The target was the uncharacterized protein MJ0123 from Methanocaldococcus jannaschii.

Target sequence: MKINENKKDIKDIVNEILISLNINESINIEIKPMKQKIASFSFKTKTLRLNKYVVENFDEELLHYIILHELIHFKIKSINHGIKFENELRNYFSKNECDEIELKIIQKLI

Starting antibody Fv, with its heavy chain (HC) and light chain (LC) each numbered sequentially: VH: QVQLQESGPGLVKPSETLSLTCTVSGFSLKSLVIHWVRQAPGKGLEWLGVISLSGNAHYNTPFTSRLTISVDTSKNQFSLKLSSVTAADTAVYYCARLPPAKKDHWGQGTLVTVSS VL: EIVLTQSPDFQSVTPKEKVTITCRASQSVGDNLHWYQQKPDQSPKLLIKHADARMSGIPSRFSGSGSGTDFTLTINSLEAEDAATYYCQQHSIRTSTFGQGTKLEIK

Here is the predicted structure of the unmutated complex.
Amino acid sequence: MKINENKKDIKDIVNEILISLNINESINIEIKPMKQKIASFSFKTKTLRLNKYVVENFDEELLHYIILHELIHFKIKSINHGIKFENELRNYFSKNECDEIELKIIQKLI
Amino acid sequence: QVQLQESGPGLVKPSETLSLTCTVSGFSLKSLVIHWVRQAPGKGLEWLGVISLSGNAHYNTPFTSRLTISVDTSKNQFSLKLSSVTAADTAVYYCARLPPAKKDHWGQGTLVTVSS
Amino acid sequence: EIVLTQSPDFQSVTPKEKVTITCRASQSVGDNLHWYQQKPDQSPKLLIKHADARMSGIPSRFSGSGSGTDFTLTINSLEAEDAATYYCQQHSIRTSTFGQGTKLEIK
């Protein structure tokens, strides 16, 4: 039985997004139980952390959005959702698409 | 279901530009990345380059002076142009989704013959 | 540029035998090494990704191993339908290369 098959799939999703964002740096990926967050990114360690429940239970569309959202922070070197973040995100999703996906995410967490 | 289809002229004269398109359908991922790979008759696979829907392209080093890969995001259509072709550019050309992607998807391939 | 060298280039094989194909990278690729099968007049098909992760629908007789620079594809009991050319592929974030291929024929 293969251990971390989900981690290899997540690695592939992350690397495809890195190409799309034009990021030529590798990152570390951690999949862990998390109480308060579905994902986070650490600039110090270049680590994307994903909630274990999210990885196991969300479909690829939702995972892609969550991962892209975090990696945009890495690209712009900021945790803020200001104009730089919004400009990057709009290259991929309209406001309506973001609202629709975020509603789906909220509904799956209830 | 993700589907890729290459199209192009089939025959190109030496010194001219080879132009191909790849139409992609059946996907919902906005960070889709497409690779171009070719295979000369009886030979192995040769990676040419990669492009994302966001328009970021990267090329295999020997092709950097002759190869342009582009995208029209409104049509989900990717294009390849290879200039100054010779008989050595005769090959089946594929567009594909490959690792680092979750799974692979290949077009059927299109043969381009460079001949007078 | 990372060069992948496969061995052997060609092998004629009796059904039911174990077949081993190797791929050596000129520098470490971690586990970013993938194996493809290509039958005549067909597009390639991914068999194994990340050295050892068999794709869905691929028979259990196919297995992969290795990390870093030395990788192996094994077919434990060759079937007639396994006659094909096999390629390894590596990727960095932005670039990729293929090995030169290994052609298997049924004896």

All structures and effects on binding were predicted by computation, and none was measured.

## Candidate 1: HC L32N

The change HC L32N was predicted to be tolerated, with no clear gain, so the starting sequence remained the working design. In CDR-H1, the leucine had only grazed target E16, whereas the asparagine formed a hydrogen bond to it. Neighbouring HC S31, however, lost its packing against target I17 and H64, which may have offset the new bond.

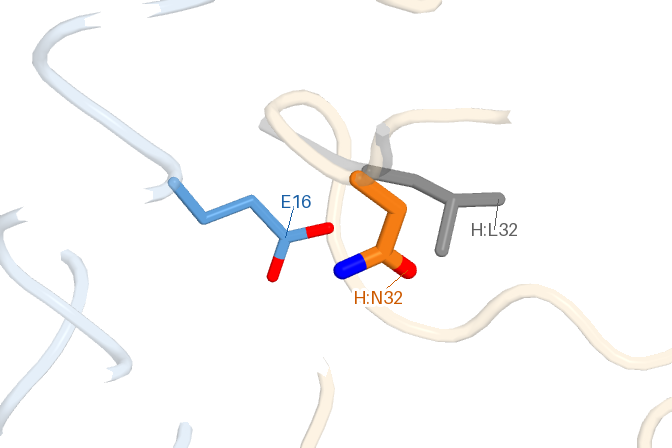
HC L32N beside target E16, with the old side chain in gray, the new one in orange and the target residue in blue. Each close-up shows one of several predicted models, with close polar atoms joined by dashes; the text goes by what most predictions agree on, which may be fewer bonds.

## Candidate 2: HC K30T, HC H58S and LC H50W

With HC K30T, HC H58S and LC H50W together, predicted affinity fell sharply, and none was kept. Threonine in CDR-H1 lost the lysine's salt bridge to target E97 and its contact with Y92. In CDR-L2, tryptophan preserved the histidine's hydrogen bonds but packed against target K11 and N15 instead of K8, K11 and D12. HC position 58 made little contact either way. The lost charge pair and the bulkier ring were both plausible causes.

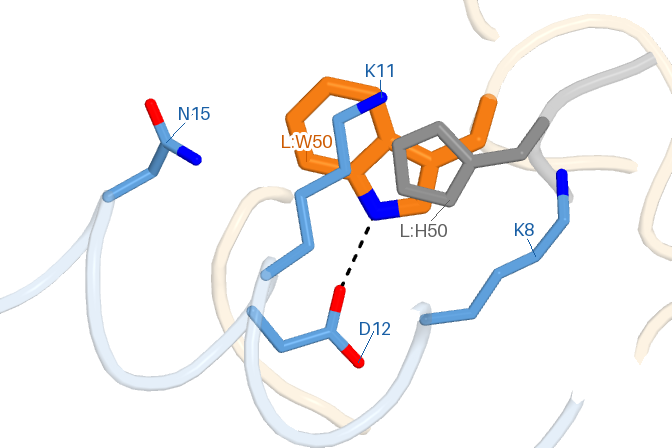
LC H50W with target K8, K11, D12 and N15.

## Candidate 3: LC R94M

LC R94M was predicted to improve binding and entered the working design. The CDR-L3 arginine had hydrogen-bonded to target N22 and rested against N24. Methionine lay against target I19, near the end of a helix, and N22, I23 and N24 in the following loop, while HC H58 gained a hydrogen bond to target N22. A nonpolar side chain probably suited this partly hydrophobic patch better than a charged one.

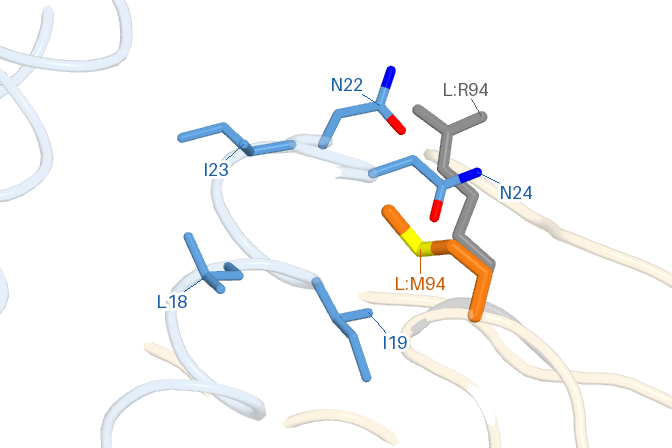
LC R94M among target L18, I19, N22, I23 and N24.

## Candidate 4: LC D52S, LC I93V and LC M94G

The predicted effect of LC D52S, LC I93V and LC M94G was strongly negative, and the set was discarded. Serine in CDR-L2 could not maintain the aspartate's salt bridge to target K8. In CDR-L3, valine touched target N24 where isoleucine had touched E25, and glycine gave up nearly all of the methionine's packing. Two separate parts of the interface thus lost contacts at once, so the cost could not be assigned to one change.

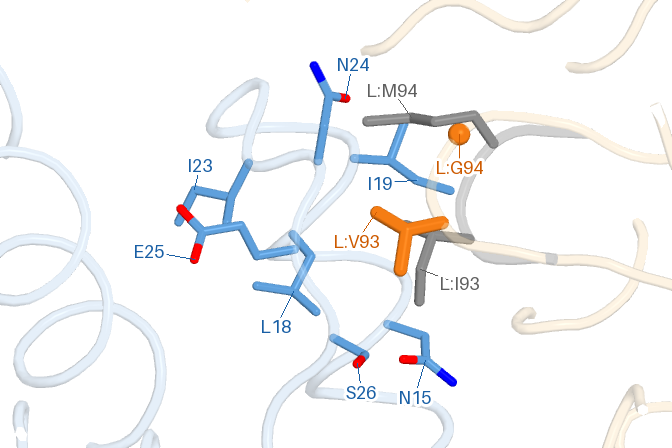
LC I93V and LC M94G near target I19, I23, N24 and E25.

## Candidate 5: LC I93V

On its own, LC I93V was predicted to be harmless but no better, and the working design stood. Shortening the side chain by one carbon again moved its contact from target E25 to N24, while preserving its branched, nonpolar character. This pointed to the other two changes as the likelier sources of the loss in candidate 4.

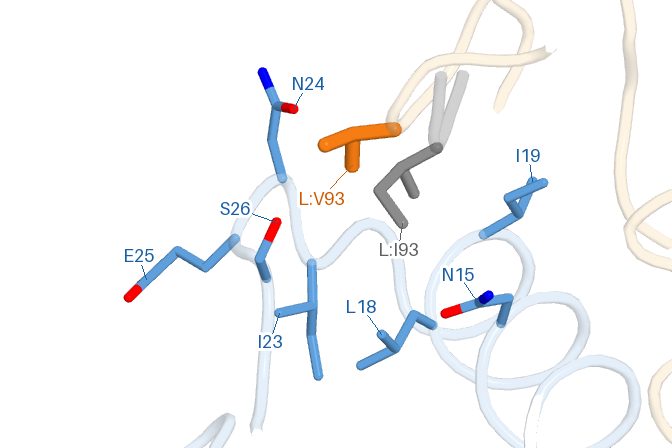
LC I93V alongside target N24, E25 and their neighbours.

## Candidate 6: HC S31T and LC M94G

Pairing HC S31T with LC M94G was predicted to impair binding, and neither was retained. In CDR-H1, serine had contacted target I17 and hydrogen-bonded to H64. Threonine lost that bond but packed more broadly, against target I17, S20, L68 and Y92. Glycine again stripped away the packing around target I19 and the adjoining loop, and its presence in two unfavorable combinations made it a suspect.

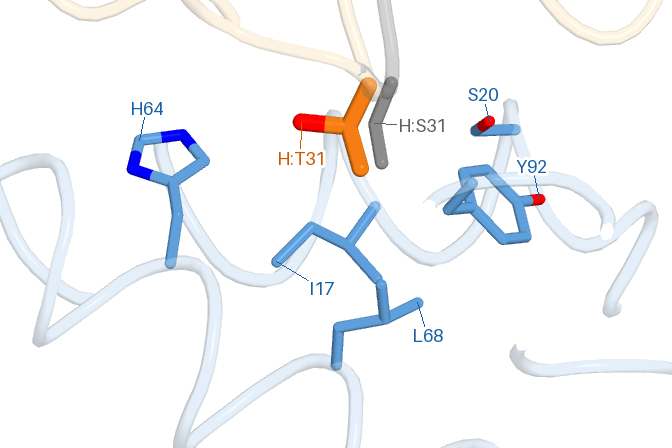
HC S31T with target I17, S20, H64, L68 and Y92.

## Candidate 7: HC S31T

Predicted affinity held steady with HC S31T alone, and the working design was unchanged. Threonine keeps serine's hydroxyl and adds a methyl group. Here it preserved the hydrogen bond to target H64, added a backbone hydrogen bond to target S20 and reached target L68 and Y92. The extra contacts brought no clear predicted benefit, but the result suggested that threonine had not caused the decline in candidate 6.

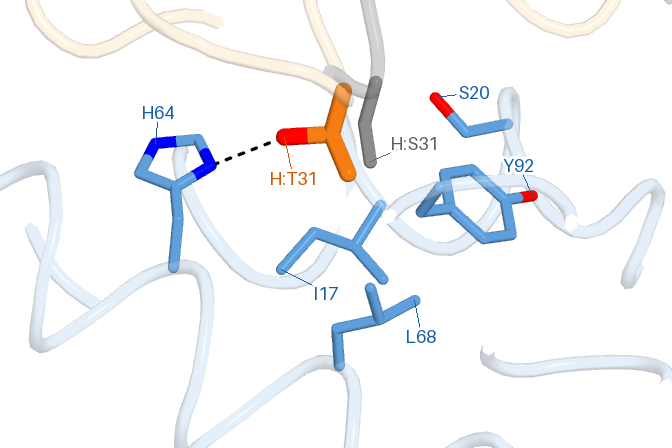
HC S31T amid target I17, S20, H64, L68 and Y92.

## Candidate 8: HC S31T, HC S54V and LC I93V

The combination of HC S31T, HC S54V and LC I93V was predicted to be tolerated without advantage and was not adopted. In CDR-H2, valine exchanged the serine's hydrogen bond to the backbone of target S20 for packing against target Y92. HC T31 also reached that tyrosine, and LC V93 again met target N24. The polar contact lost and the nonpolar contacts gained may have roughly balanced.

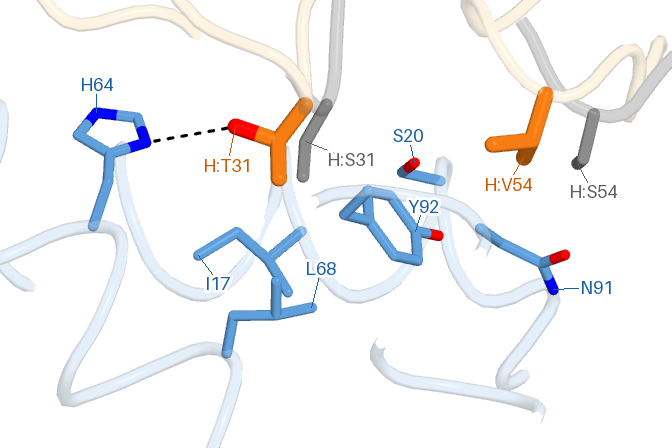
HC S31T and HC S54V near target I17, S20, H64, L68 and Y92.

## Candidate 9: LC M94G

LC M94G alone was predicted to be damaging, so methionine stayed. Glycine kept only a glancing contact with target I19, and the hydrogen bond from HC H58 to target N22 disappeared. Glycine both removes a side chain and frees the backbone, and either could have mattered. The decline resembled that of candidate 6 but was smaller than that of candidate 4, suggesting that LC D52S had added to the damage there.

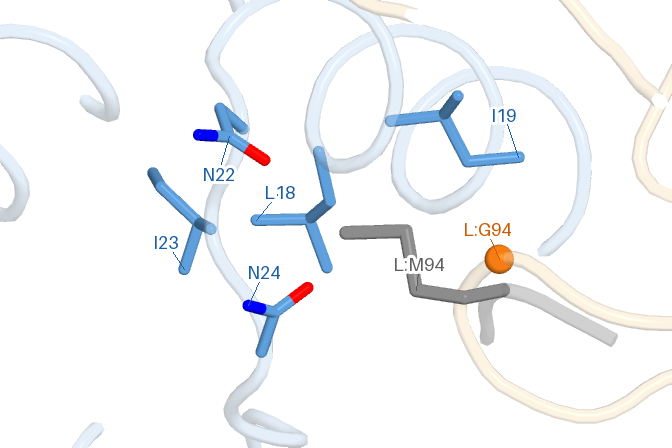
LC M94G facing target L18, I19, N22, I23 and N24.

## Candidate 10: LC H50N and LC I93W

LC H50N with LC I93W was predicted to be very harmful, and both were dropped. Histidine had packed against target K8, K11 and D12 and made hydrogen bonds to K8 and D12, whereas the smaller asparagine scarcely reached D12. Tryptophan contacted target N24 in place of E25. Loss of the histidine's hold on the helix offered the simpler explanation, although a cost from the large ring in CDR-L3 could not be excluded.

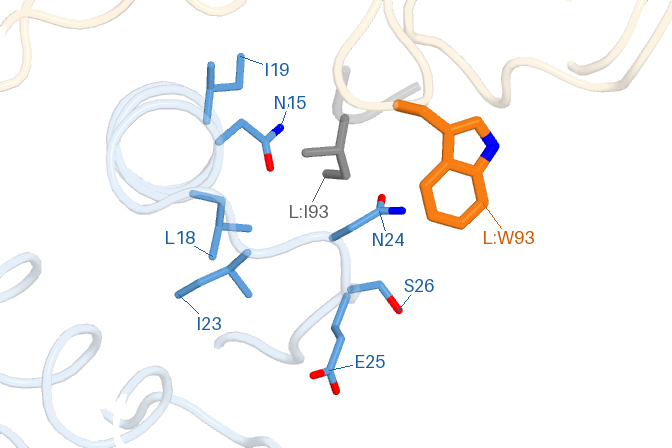
LC I93W beside target L18, N24, E25 and nearby residues.

## Candidate 11: HC K30R, HC S31V and LC M94P

When HC K30R, HC S31V and LC M94P were combined, predicted affinity fell, and the working design stayed as it was. Arginine maintained the salt bridge to target E97. Valine packed against target E16, I17, H64 and Y92 but, lacking a hydroxyl, lost the hydrogen bond to H64. Of the methionine's partners, proline retained only target N24. Any of the three changes could have contributed.

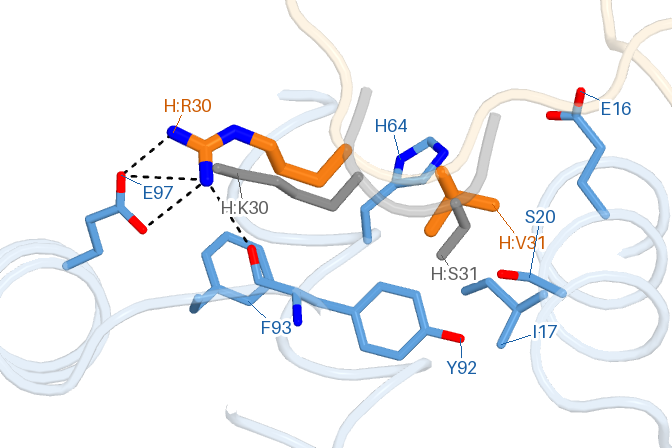
HC S31V and HC K30R with target E16, I17, H64, Y92, F93 and E97.

## Candidate 12: HC S28T, HC S31T and HC S54V

Together, HC S28T, HC S31T and HC S54V were predicted to be slightly advantageous, and all three joined the working design. HC T31 packed against target I17, L68 and Y92 while keeping the bond to H64, and HC V54 lay against target N91 and Y92. HC T28, in CDR-H1, merely brushed target E61, where serine had made no stable contact. Broader packing around the tyrosine may have helped, but candidate 8 had shared two of these changes without a gain, and the contacts did not clearly explain the difference.

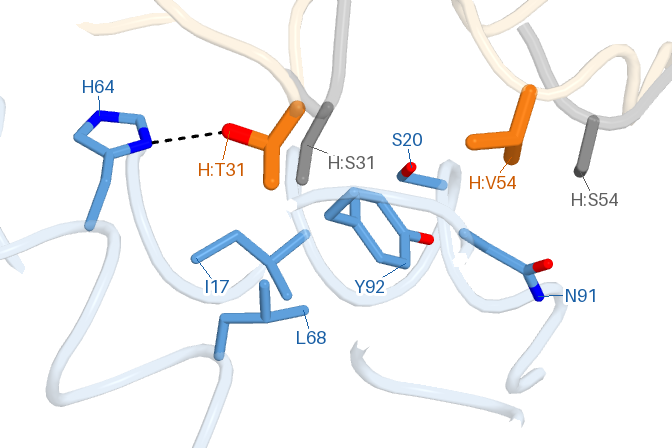
HC S31T and HC S54V among target I17, S20, H64, L68, N91 and Y92.

## Candidate 13: LC M94P

The predicted effect of LC M94P was neutral, and methionine was kept. Proline contacted target N24 but gave up I19, N22 and I23, so lost packing alone could not explain the earlier cost of glycine. Proline's rigid, nonpolar ring may have compensated by steadying CDR-L3. The result also cast suspicion on the HC changes of candidate 11, although the working design had since changed.

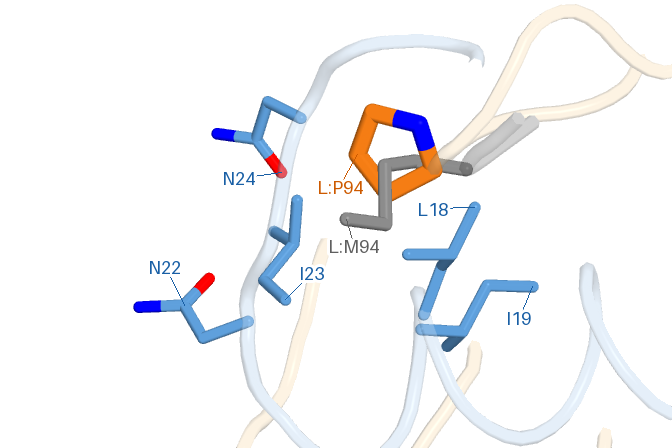
LC M94P next to target L18, I19, N22, I23 and N24.

## Candidate 14: HC P100A and LC I93V

With HC P100A and LC I93V, predicted affinity rose slightly, and both were carried forward. In CDR-H3, alanine surrendered the proline's packing against target N15 and I19, while adjacent HC A101 gained contact with target D9. Valine kept target L18 and N24 but released E25 and S26. Both changed residues touched less of the target, so their contacts did not account for the gain. Removing proline may have let the loop settle differently.

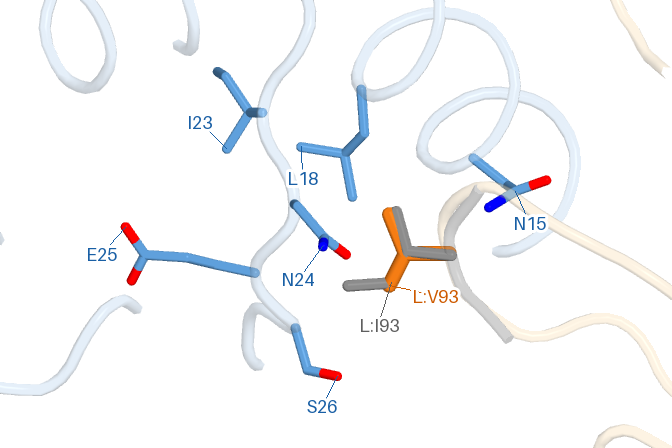
LC I93V with target L18, N24, E25 and S26.

## Candidate 15: HC A100W and LC M94Y

Introducing HC A100W and LC M94Y was predicted to impair binding, and the pair was set aside. Alanine had hardly touched target D12, whereas tryptophan spread across target D12, I13, E16 and E60. Tyrosine kept all the methionine's partners and added hydrogen bonds to the target loop from N22 to N24. Yet HC T31 lost its contact with target L68 and its backbone bond to S20, hinting that one or both large rings disturbed the fit elsewhere.

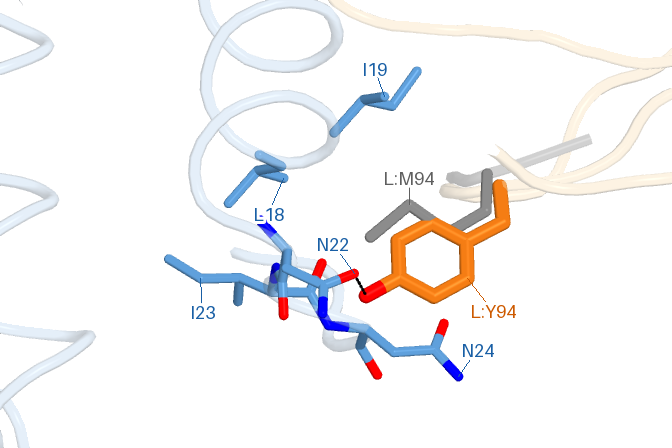
LC M94Y against target L18, I19, N22, I23 and N24.

## Candidate 16: HC K30R, HC R97K and LC H91G

HC K30R, HC R97K and LC H91G had a slightly negative predicted effect and were not taken up. HC R30 touched target Y92 but lacked the lysine's contact with F93 and salt bridge to E97. In CDR-H3, lysine paired only with target E16, whereas arginine's broader charged group had also engaged E60. Glycine in CDR-L3 lost the histidine's hydrogen bond to target N15. Each change removed a polar contact, so their shares of the small loss remained unresolved.

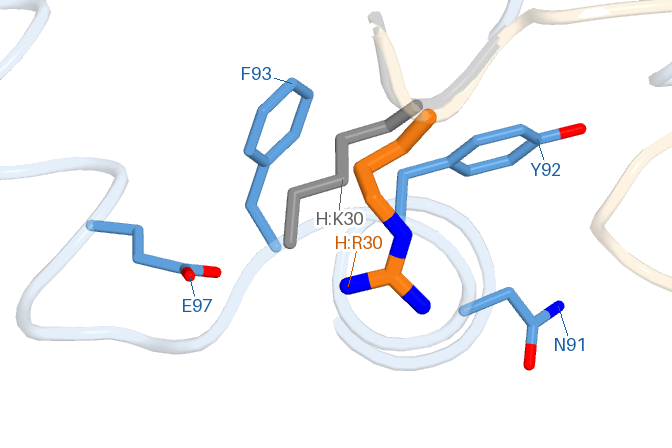
HC K30R near target N91, Y92, F93 and E97.

## The resulting design and the target's preferences

Candidate 14 was the best design overall, with predicted binding far better than that of the start. It carried HC S28T, S31T, S54V and P100A, together with LC I93V and R94M.

Its sequence: VH: QVQLQESGPGLVKPSETLSLTCTVSGFTLKTLVIHWVRQAPGKGLEWLGVISLVGNAHYNTPFTSRLTISVDTSKNQFSLKLSSVTAADTAVYYCARLPAAKKDHWGQGTLVTVSS VL: EIVLTQSPDFQSVTPKEKVTITCRASQSVGDNLHWYQQKPDQSPKLLIKHADARMSGIPSRFSGSGSGTDFTLTINSLEAEDAATYYCQQHSVMTSTFGQGTKLEIK

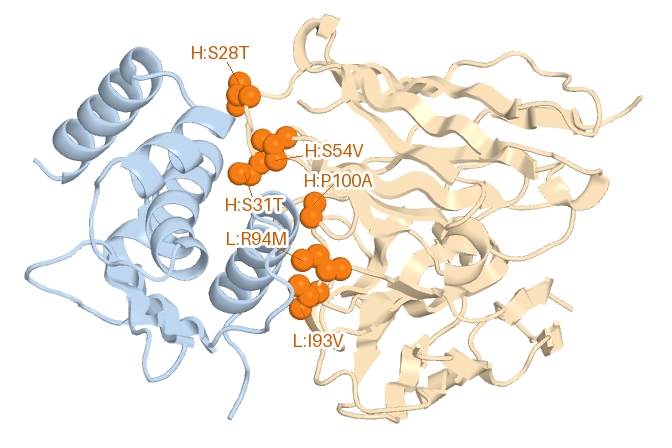
The whole final complex, with the target in pale blue, the binder in pale orange and side chains that differ from the start as orange spheres.

The clearest preference was at LC position 94, facing target I19 and the adjoining loop. There the predictions favored a moderately sized nonpolar residue, with methionine and proline comparable and arginine and glycine poorer.

Evidence from combined changes favored keeping the partners of the target's charged residues: LC H50 against target K8, K11 and D12, LC D52 opposite target K8, HC K30 opposite target E97 and, more tentatively, HC R97 between target E16 and E60. Around target H64 and Y92, the predictions favored a small hydroxyl-bearing residue at HC position 31 and accepted valine at HC position 54. Compact side chains sufficed at HC position 100 and LC position 93.

Every combination that introduced tryptophan lowered predicted affinity, even where contacts multiplied. Overall, the predictions favored modest nonpolar packing with the existing salt bridges intact, and disfavored both added aromatic bulk and the removal of a well-placed side chain.